# Designing a nanobody against a Nocardioides DUF5994 protein

How can a nanobody grip a surface that mixes greasy side chains, charged groups and exposed loop backbone? Covering hydrophobic groups pays, but polar groups stripped of water need new partners. The target here is a DUF5994 family protein from Nocardioides, possibly one domain of it.

Target sequence: MVTRDPAARLALARTVGRADVHGAWWPRGRVLEREVVGLFLAWPPEEGLICRVDYWPPDWTDAPVAVAVPGRRGPLRLGHLSARHPHRVVLRLLDGQRRLLSLVPSTAPLAVGVRRLDAIRRPPPDPHAPRRMDR

Starting nanobody: QVQLVESGGGLVQPRGSLRLSCAASGFTFEIYAMSWYRQAPGKEREMVSTINIANGYTNYSDSVKGRFTISRDNAKNTVYLHMNSLKPEDTAVYYCNAWTYDERPWGQGTQVTVSS

Here is the predicted structure of the unmutated complex.
């Protein structure tokens, strides 16, 4: 029996506010050259085509500037984020839009990783009543 | 280790058709994507078509769009490239390539020659 492993453990928000994190990514390891291929393949086509990935170097054991990916004529280009964006990855799409992903550490315990991804996928349907502080 | 075996290459007339096959075996991790590349003499290897196995999304180079179709037979772990309206510039060695979590195997290649 064949078991399907996802190309990446990725969750995207259904609705994204103006400053919100667009999704969460839980890589399997810290070699970005390997992990970013899975991200590229797991990225939904309707969200647009990733053309650049910016990362914070201390999150990773390598420092790639370009990575071959399937279905792309040239390599996927990568760049660095400043120290203002620890534990983040910024994707630039072909149309110029940007997407911000929070990075779940690859070593996160299973329960933490699952919880981080679930929180992104299913934000509470009640953001309009969170502050009943007058009570 | 993943093994890829291409077949179906040969000599064909211009405007003819040909179907290439790539059978995959020996994989430990699921195959995430499979691609066809080609390399003509003196040229760099170039992508022809790719299929994302998980979602079925296909991609084609501009030079083959509308003429070539990539497909997969899940039961046979086989990917096909159906090539129509063949032109002399399609002459090349065609390679199958697969992507798993940690492997990027290539087949040995199959020659396609388009001549009158």
């Amino acid at each position: 029996m064949v078991t399907r492993d996802p190309a990446a453990r990725l969750a995207l928000a259904r609705t994204v506010g103006r400053a919100d994190v667009h999704g969460a990514w839980w890589p399997r390891g810290r070699v970005l050259e390997r992990e970013v291929v899975g991200l590229f393949l797991a990225w939904p086509p309707e969200e647009g085509l990733i053309c650049r990935v910016d990362y914070w170097p201390p999150d990773w054991t390598d420092a790639p500037v370009a990575v071959a990916v399937p279905g792309r004529r040239g390599p996927l280009r990568l760049g660095h984020l400043s120290a203002r964006h620890p534990h983040r990855v910024v994707l630039r799409l072909l149309d110029g839009q940007r997407r911000l992903l929070s990075l779940v550490p690859s070593t996160a315990p299973l329960a933490v990783g699952v919880r981080r991804l679930d929180a992104i996928r299913r934000p509470p349907p009640d953001p309009h009543a969170p502050r009943r502080m007058d009570r | 280790q993943v093994q890829l075996v291409e077949s179906g290459g040969g000599l064909v007339q211009p405007r003819g058709s040909l179907r290439l096959s790539c059978a995959a075996s020996g994989f430990t991790f699921e195959i995430y994507a499979m691609s066809w590349y080609r390399q003509a003499p003196g040229k760099e290897r170039e992508m022809v078509s790719t299929i994302n196995i998980a979602n079925g999304y296909t991609n084609y180079s501009d030079s083959v769009k509308g003429r070539f179709t990539i497909s997969r037979d899940n039961a046979k772990n086989t990917v096909y490239l159906h090539m129509n309206s063949l032109k002399p510039e399609d002459t090349a060695v065609y390679y199958c390539n697969a992507w798993t979590y940690d492997e990027r195997p290539w087949g040995q290649g199959t020659q396609v020659t388009v001549s009158s």

All structures and effects on binding come from computation, not experiment. Numbering runs sequentially along each chain, without an antibody scheme. Each mutant is built on the current lead, the best design so far, and compared with it.

## The binding loops and the target's N-terminus

Does Y57L with W99F improve binding? Binder Tyr57 rests on target Pro45, and Trp99 covers target Val37, Ala68, Val69 and Pro70.

Prediction: No, it makes binding far worse, and no reliable complex emerges. Smaller side chains may cover these hydrophobic patches poorly, though neither change is tested alone.

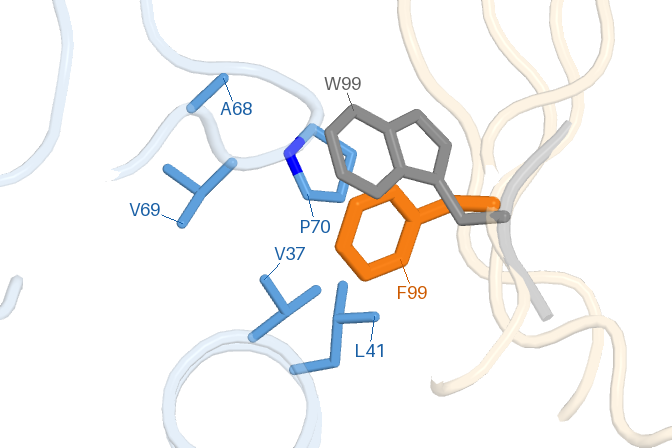
W99F on the lead's pose near target Val37 and Pro70, with the old side chain gray, the new one orange and target residues blue. The close-ups each come from a single predicted structure, whose polar contacts are dashed; the text follows the consensus of the predictions, so the two can differ.

How does binding shift, if at all, with E30R and Y101H? Binder Glu30 lies along target Val2 to Arg4, hydrogen-bonding to the Arg4 and Asp5 backbone. Binder Tyr101 contacts target Arg28, Arg34 and Glu35, hydrogen-bonding to the last.

Prediction: It hardly shifts, although the pose moves. Arg30 forms a salt bridge with target Asp5, His101 keeps the Glu35 bond, and binder Asp102 pairs with target Arg34. These gains may offset lost packing, including binder Trp99's against target Val37.

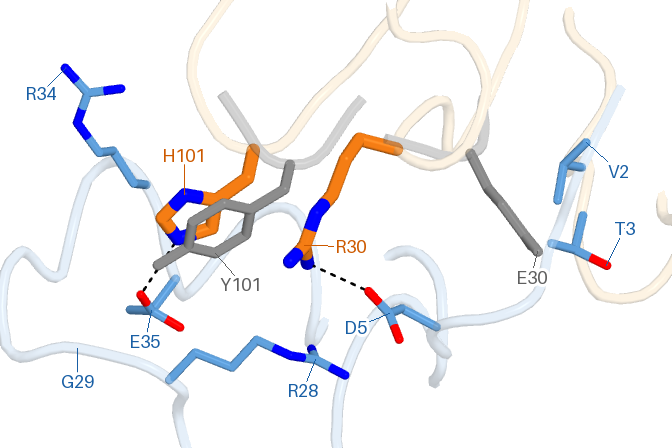
E30R and Y101H near target Asp5, Arg34 and Glu35.

If only improved binding counts, does M34I qualify? Binder Met34, in CDR1, has no lasting target contact.

Prediction: It qualifies; binding goes up, and this becomes the current lead. Ile34 and binder framework residue Asn74 both meet target Met1. The branched side chain may help seat that hydrophobic terminus.

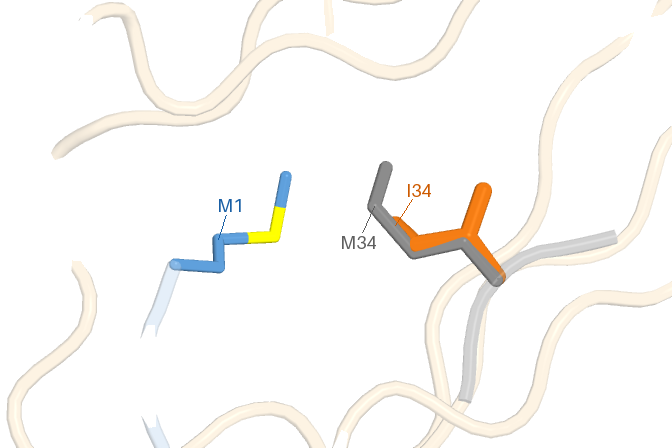
M34I beside target Met1.

Does Y32R with Y57F improve binding? Binder Tyr32 contacts target Ala7 and Leu41, while Tyr57 meets target Pro45.

Prediction: No, binding is far worse, with no dependable docking. Arginine may suit its nonpolar neighbours poorly, but Tyr57's lost hydroxyl could also matter.

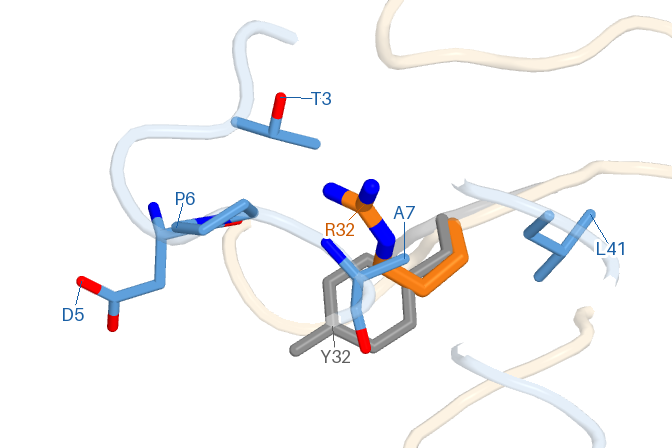
Y32R on the lead's pose near target Ala7 and Leu41.

Which way does binding move with I31K and Y101P? Binder Ile31 touches target Met1, and Tyr101 lies against target Arg28, Arg34 and Glu35.

Prediction: It shifts sharply downward, leaving the pose uncertain. Lysine brings charge to a hydrophobic contact, and proline may distort CDR3; either could be responsible.

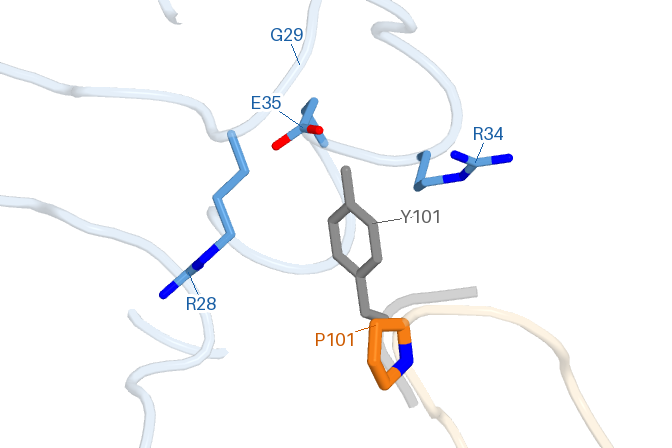
Y101P on the lead's pose near target Arg34 and Glu35.

## Around target Leu41 and Gly71

Does I53V with N59Y qualify as an improvement? In CDR2, binder Ile53 contacts target Met1 and Asn59 grazes target Gly71.

Prediction: It doesn't; binding drops steeply, and no convincing complex forms. Valine may fall short of Met1, or tyrosine may crowd the Gly71 loop.

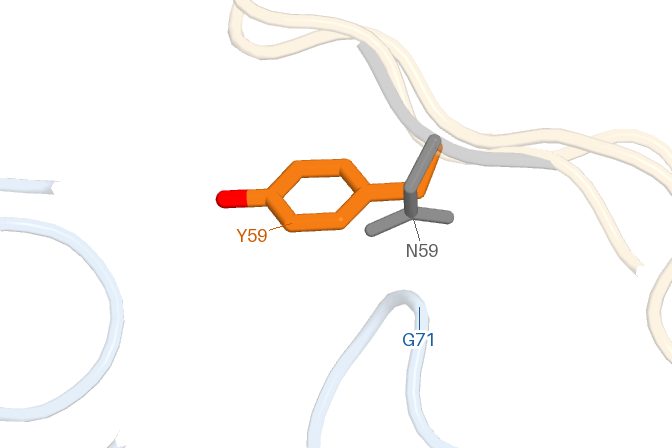
N59Y on the lead's pose beside target Gly71.

Do Y32S and T50I strengthen binding? Binder Tyr32 covers target Ala7 and Leu41. Binder Thr50 meets target Pro70 and Gly71, hydrogen-bonding to the glycine's backbone.

Prediction: No, they weaken it greatly, and the binding mode is unresolved. Losing an aromatic ring and a hydrogen-bonding hydroxyl could each contribute.

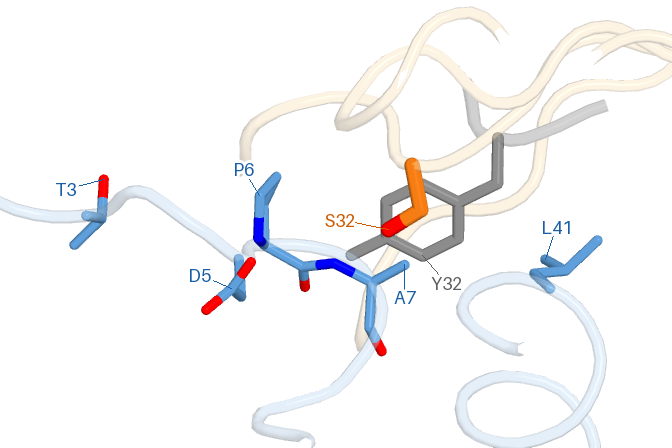
Y32S near target Ala7 and Leu41.

What happens to binding with N52W and W99K? Binder Asn52 hydrogen-bonds to the backbone of target Leu41, and Trp99 spans target Val37 and Ala68 to Pro70.

Prediction: It shifts far downward, without a trustworthy pose. Tryptophan may be too bulky at 52, and lysine is probably a poor cover for a greasy patch.

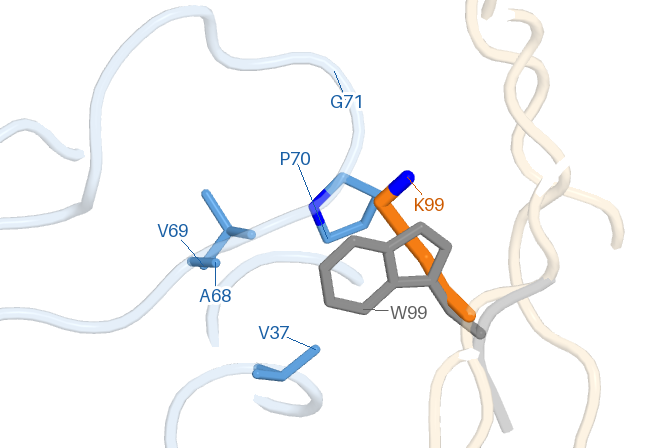
W99K on the lead's pose near target Val37, Val69 and Pro70.

## CDR1 and the target's opening residues

Does E30Q make the cut for better binding? Binder Glu30 contacts target Thr3, forms a salt bridge with Arg4 and bonds to the Arg4 and Asp5 backbone, close to Asp5's like charge.

Prediction: It doesn't; binding falls heavily, and docking becomes unreliable. Losing the salt bridge may matter, but arginine was tolerated here in an earlier paired mutant, so negative charge is not a complete explanation.

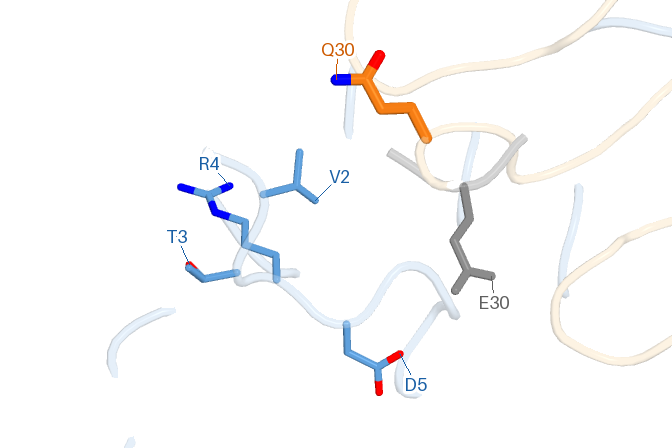
E30Q near target Thr3, Arg4 and Asp5.

Does Y32N with R104Y improve binding? Binder Tyr32 sits against target Ala7 and Leu41, while Arg104 in CDR3 brushes target Val37.

Prediction: No, it makes binding much worse, with no settled pose. Every Tyr32 replacement so far fares badly, suggesting that its ring matters, although each comes with another change.

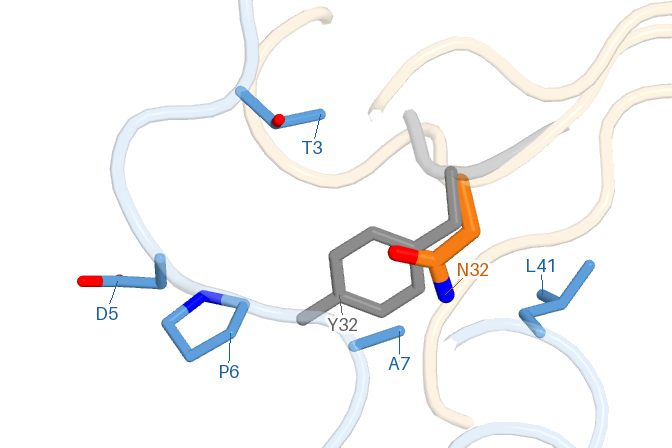
Y32N on the lead's pose near target Ala7 and Leu41.

## CDR2 and CDR3 contacts

How does binding respond to A54T and N55Y? Binder Ala54 only skims target Thr3, as Asn55 does target Leu41 and Pro45.

Prediction: It shifts strongly downward. Thr54 has no steady partner, but Tyr55 lies along target Ala42 to Pro45 and bonds to the Ala42 backbone. Binder Glu30 and Tyr32 also gain contacts, with target Ala7 and Gly38 respectively. These contacts do not explain the loss.

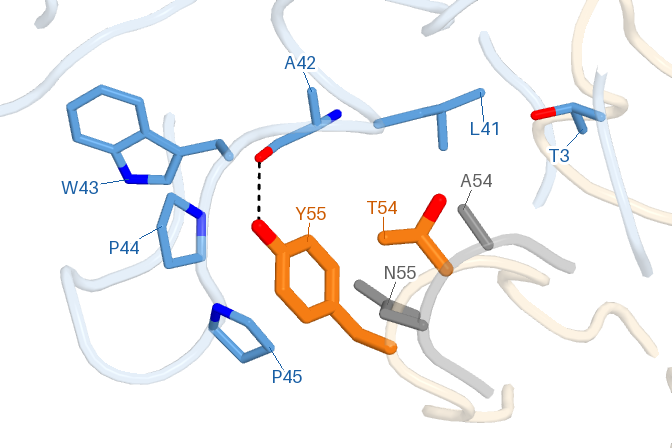
A54T and N55Y near target Thr3, Ala42 and Pro45.

Does A54Q with N59P earn a place as an improvement? Binder Ala54 and Asn59 make only glancing contact, with target Thr3 and Gly71 respectively.

Prediction: It does; binding goes up, and both changes enter the current lead. Gln54 reaches target Pro6 and Ala7, bonding to the Ala7 backbone, while Pro59 nestles against target Gly71. Glutamine's reach and proline's rigidity may each help.

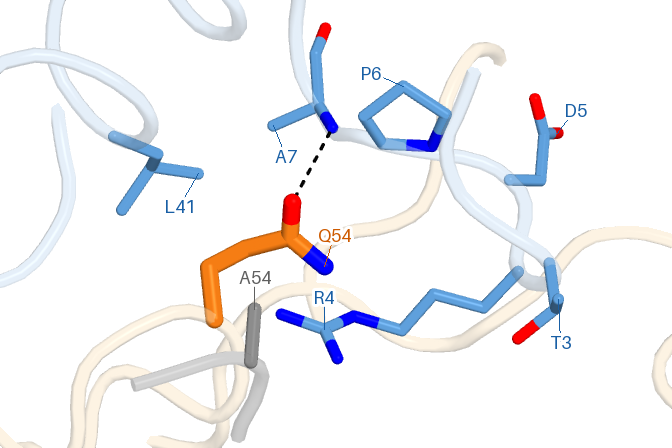
A54Q near target Pro6 and Ala7.

Does Y101N improve binding? Binder Tyr101 contacts target Arg28 and Arg34 and hydrogen-bonds to Glu35.

Prediction: No, it's roughly neutral, so the lead stands. Residue 101 now bonds through its backbone to target Arg34, which also forms a salt bridge with binder Asp102. These links may compensate for the missing tyrosine.

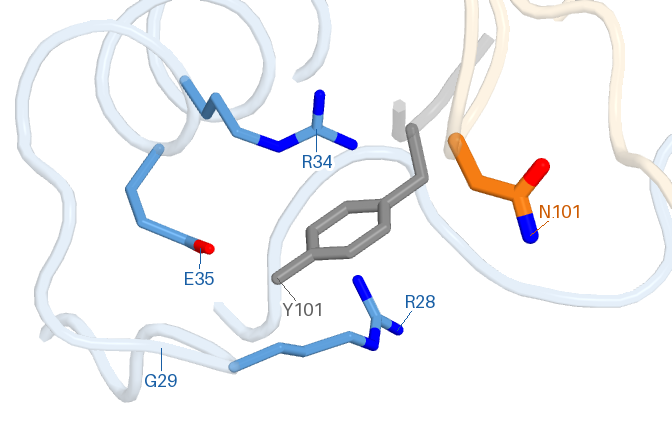
Y101N near target Arg34 and Glu35.

Where do Q54I and Y57A take binding? Binder Gln54 meets target Pro6 and bonds to the Ala7 backbone, while Tyr57 covers target Pro45 and Leu49.

Prediction: Far downward, with no credible complex. Isoleucine cannot make the side-chain hydrogen bond, and alanine probably leaves the hydrophobic patch uncovered.

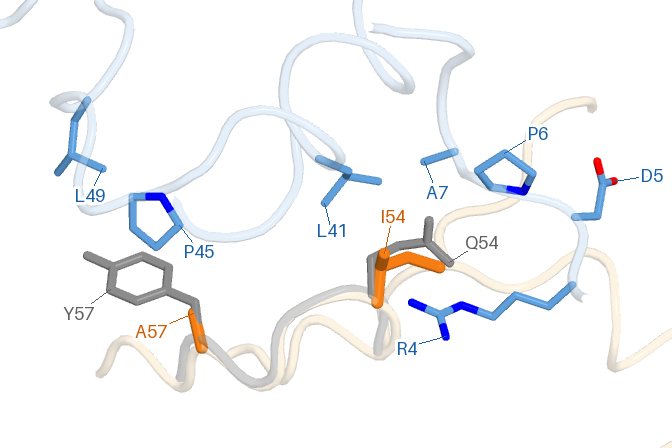
Q54I and Y57A on the lead's pose near target Ala7, Pro45 and Leu49.

Does N55D with Y57N qualify as a gain? Binder Asn55 lightly touches target Leu41, Trp43 and Pro45, and Tyr57 rests on target Pro45 and Leu49.

Prediction: It doesn't; binding plunges, and the pose is undetermined. Added charge and a small amide both seem ill suited to this nonpolar surface.

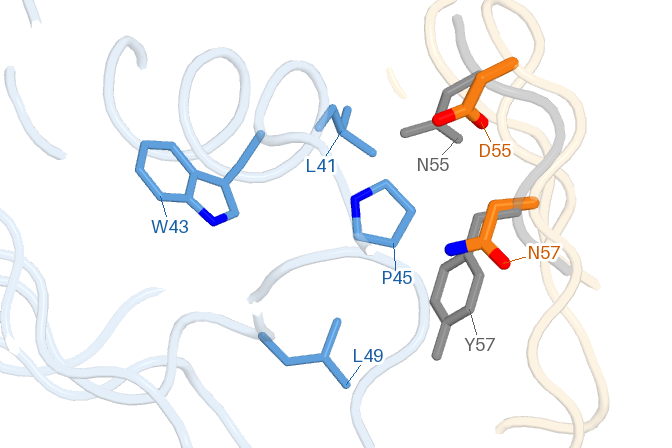
N55D and Y57N on the lead's pose near target Trp43, Pro45 and Leu49.

Does Y101W improve binding? Binder Tyr101 leans on target Arg28 and Arg34 while bonding to Glu35.

Prediction: No, it makes binding worse. Trp101 still meets both arginines, and binder Tyr32 gains target Thr3, but the Glu35 bond disappears. Unlike asparagine, tryptophan brings no replacement polar link, which may explain the difference.

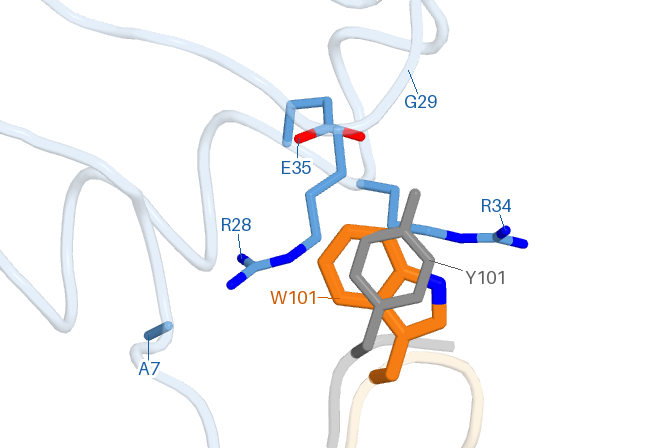
Y101W near target Arg28, Arg34 and Glu35.

## The edges of the site

How does binding shift with F29W and Y101R? Binder Phe29 has no persistent target contact, whereas Tyr101 meets target Arg28, Arg34 and Glu35.

Prediction: It shifts upward, making this the current lead. Arg101 forms a salt bridge with target Glu35. Trp29 lies against target Arg4, as binder Glu30 no longer does, and they share a backbone hydrogen bond. Binder Ile31 picks up target Met1 and Thr3, and Tyr32 also meets Thr3. Charge pairing and a snugger N-terminus may both contribute.

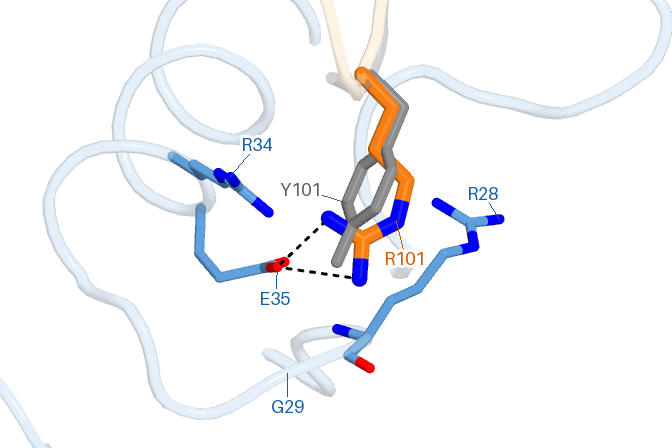
Y101R near target Arg34 and Glu35.

Does N55H with D102Y qualify as an improvement? Binder Asn55 brushes target Leu41, Trp43 and Pro45, and Asp102 grazes target Arg34.

Prediction: It doesn't; binding goes down. His55 bonds to the backbone of target Leu41 and Trp43, and Tyr102 contacts target Arg34. However, binder Trp29 and Ile31 lose their backbone bonds, and Glu30 approaches the like-charged target Asp5, probably outweighing the gains.

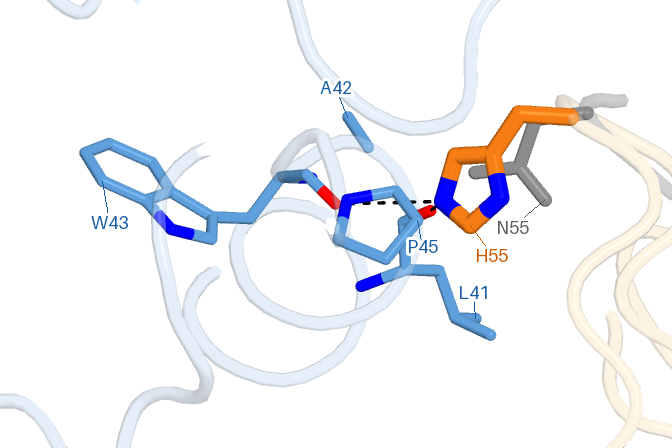
N55H near target Leu41, Trp43 and Pro45.

## What this target wants

The best design carries F29W, M34I, A54Q, N59P and Y101R. It is predicted to bind far better than the start, with a confidently modelled interface.

Final nanobody: QVQLVESGGGLVQPRGSLRLSCAASGFTWEIYAISWYRQAPGKEREMVSTINIQNGYTPYSDSVKGRFTISRDNAKNTVYLHMNSLKPEDTAVYYCNAWTRDERPWGQGTQVTVSS

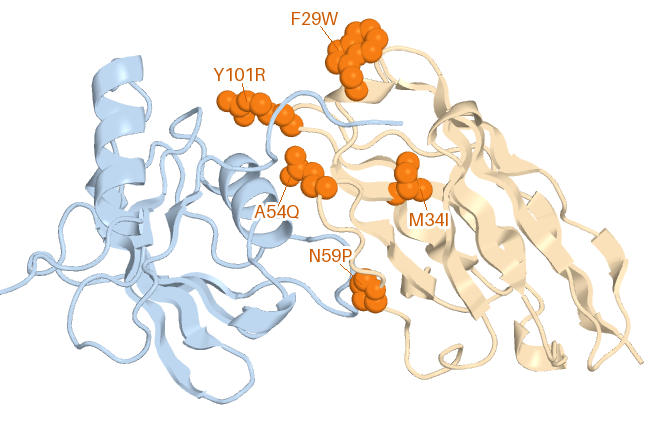
The final complex, with the target pale blue, the binder pale orange and side chains that differ from the start as orange spheres.

The predictions favor aromatic cover for the target's hydrophobic patches: binder Tyr32 over Ala7 and Leu41, Tyr57 over Pro45 and Leu49, and Trp99 over Val37 and Ala68 to Pro70. They also favor enclosing target Met1 with binder Ile31, Ile53, Asn74 and Asn77. Isoleucine at binder position 34 helps, although its direct contact does not persist in the final model.

Exposed target backbone suits polar partners: binder Thr50 for Gly71, Asn52 for Leu41, and Gln54 for Asp5 and Ala7. Binder Trp29 fits along target Arg4, compact Pro59 against Gly71, and positive Arg101 opposite Glu35.

The predictions argue against glutamine at binder position 30 and tryptophan at 101. Less certainly, because those changes come in pairs, they argue against replacing the three aromatic anchors or adding bulk or charge at 55.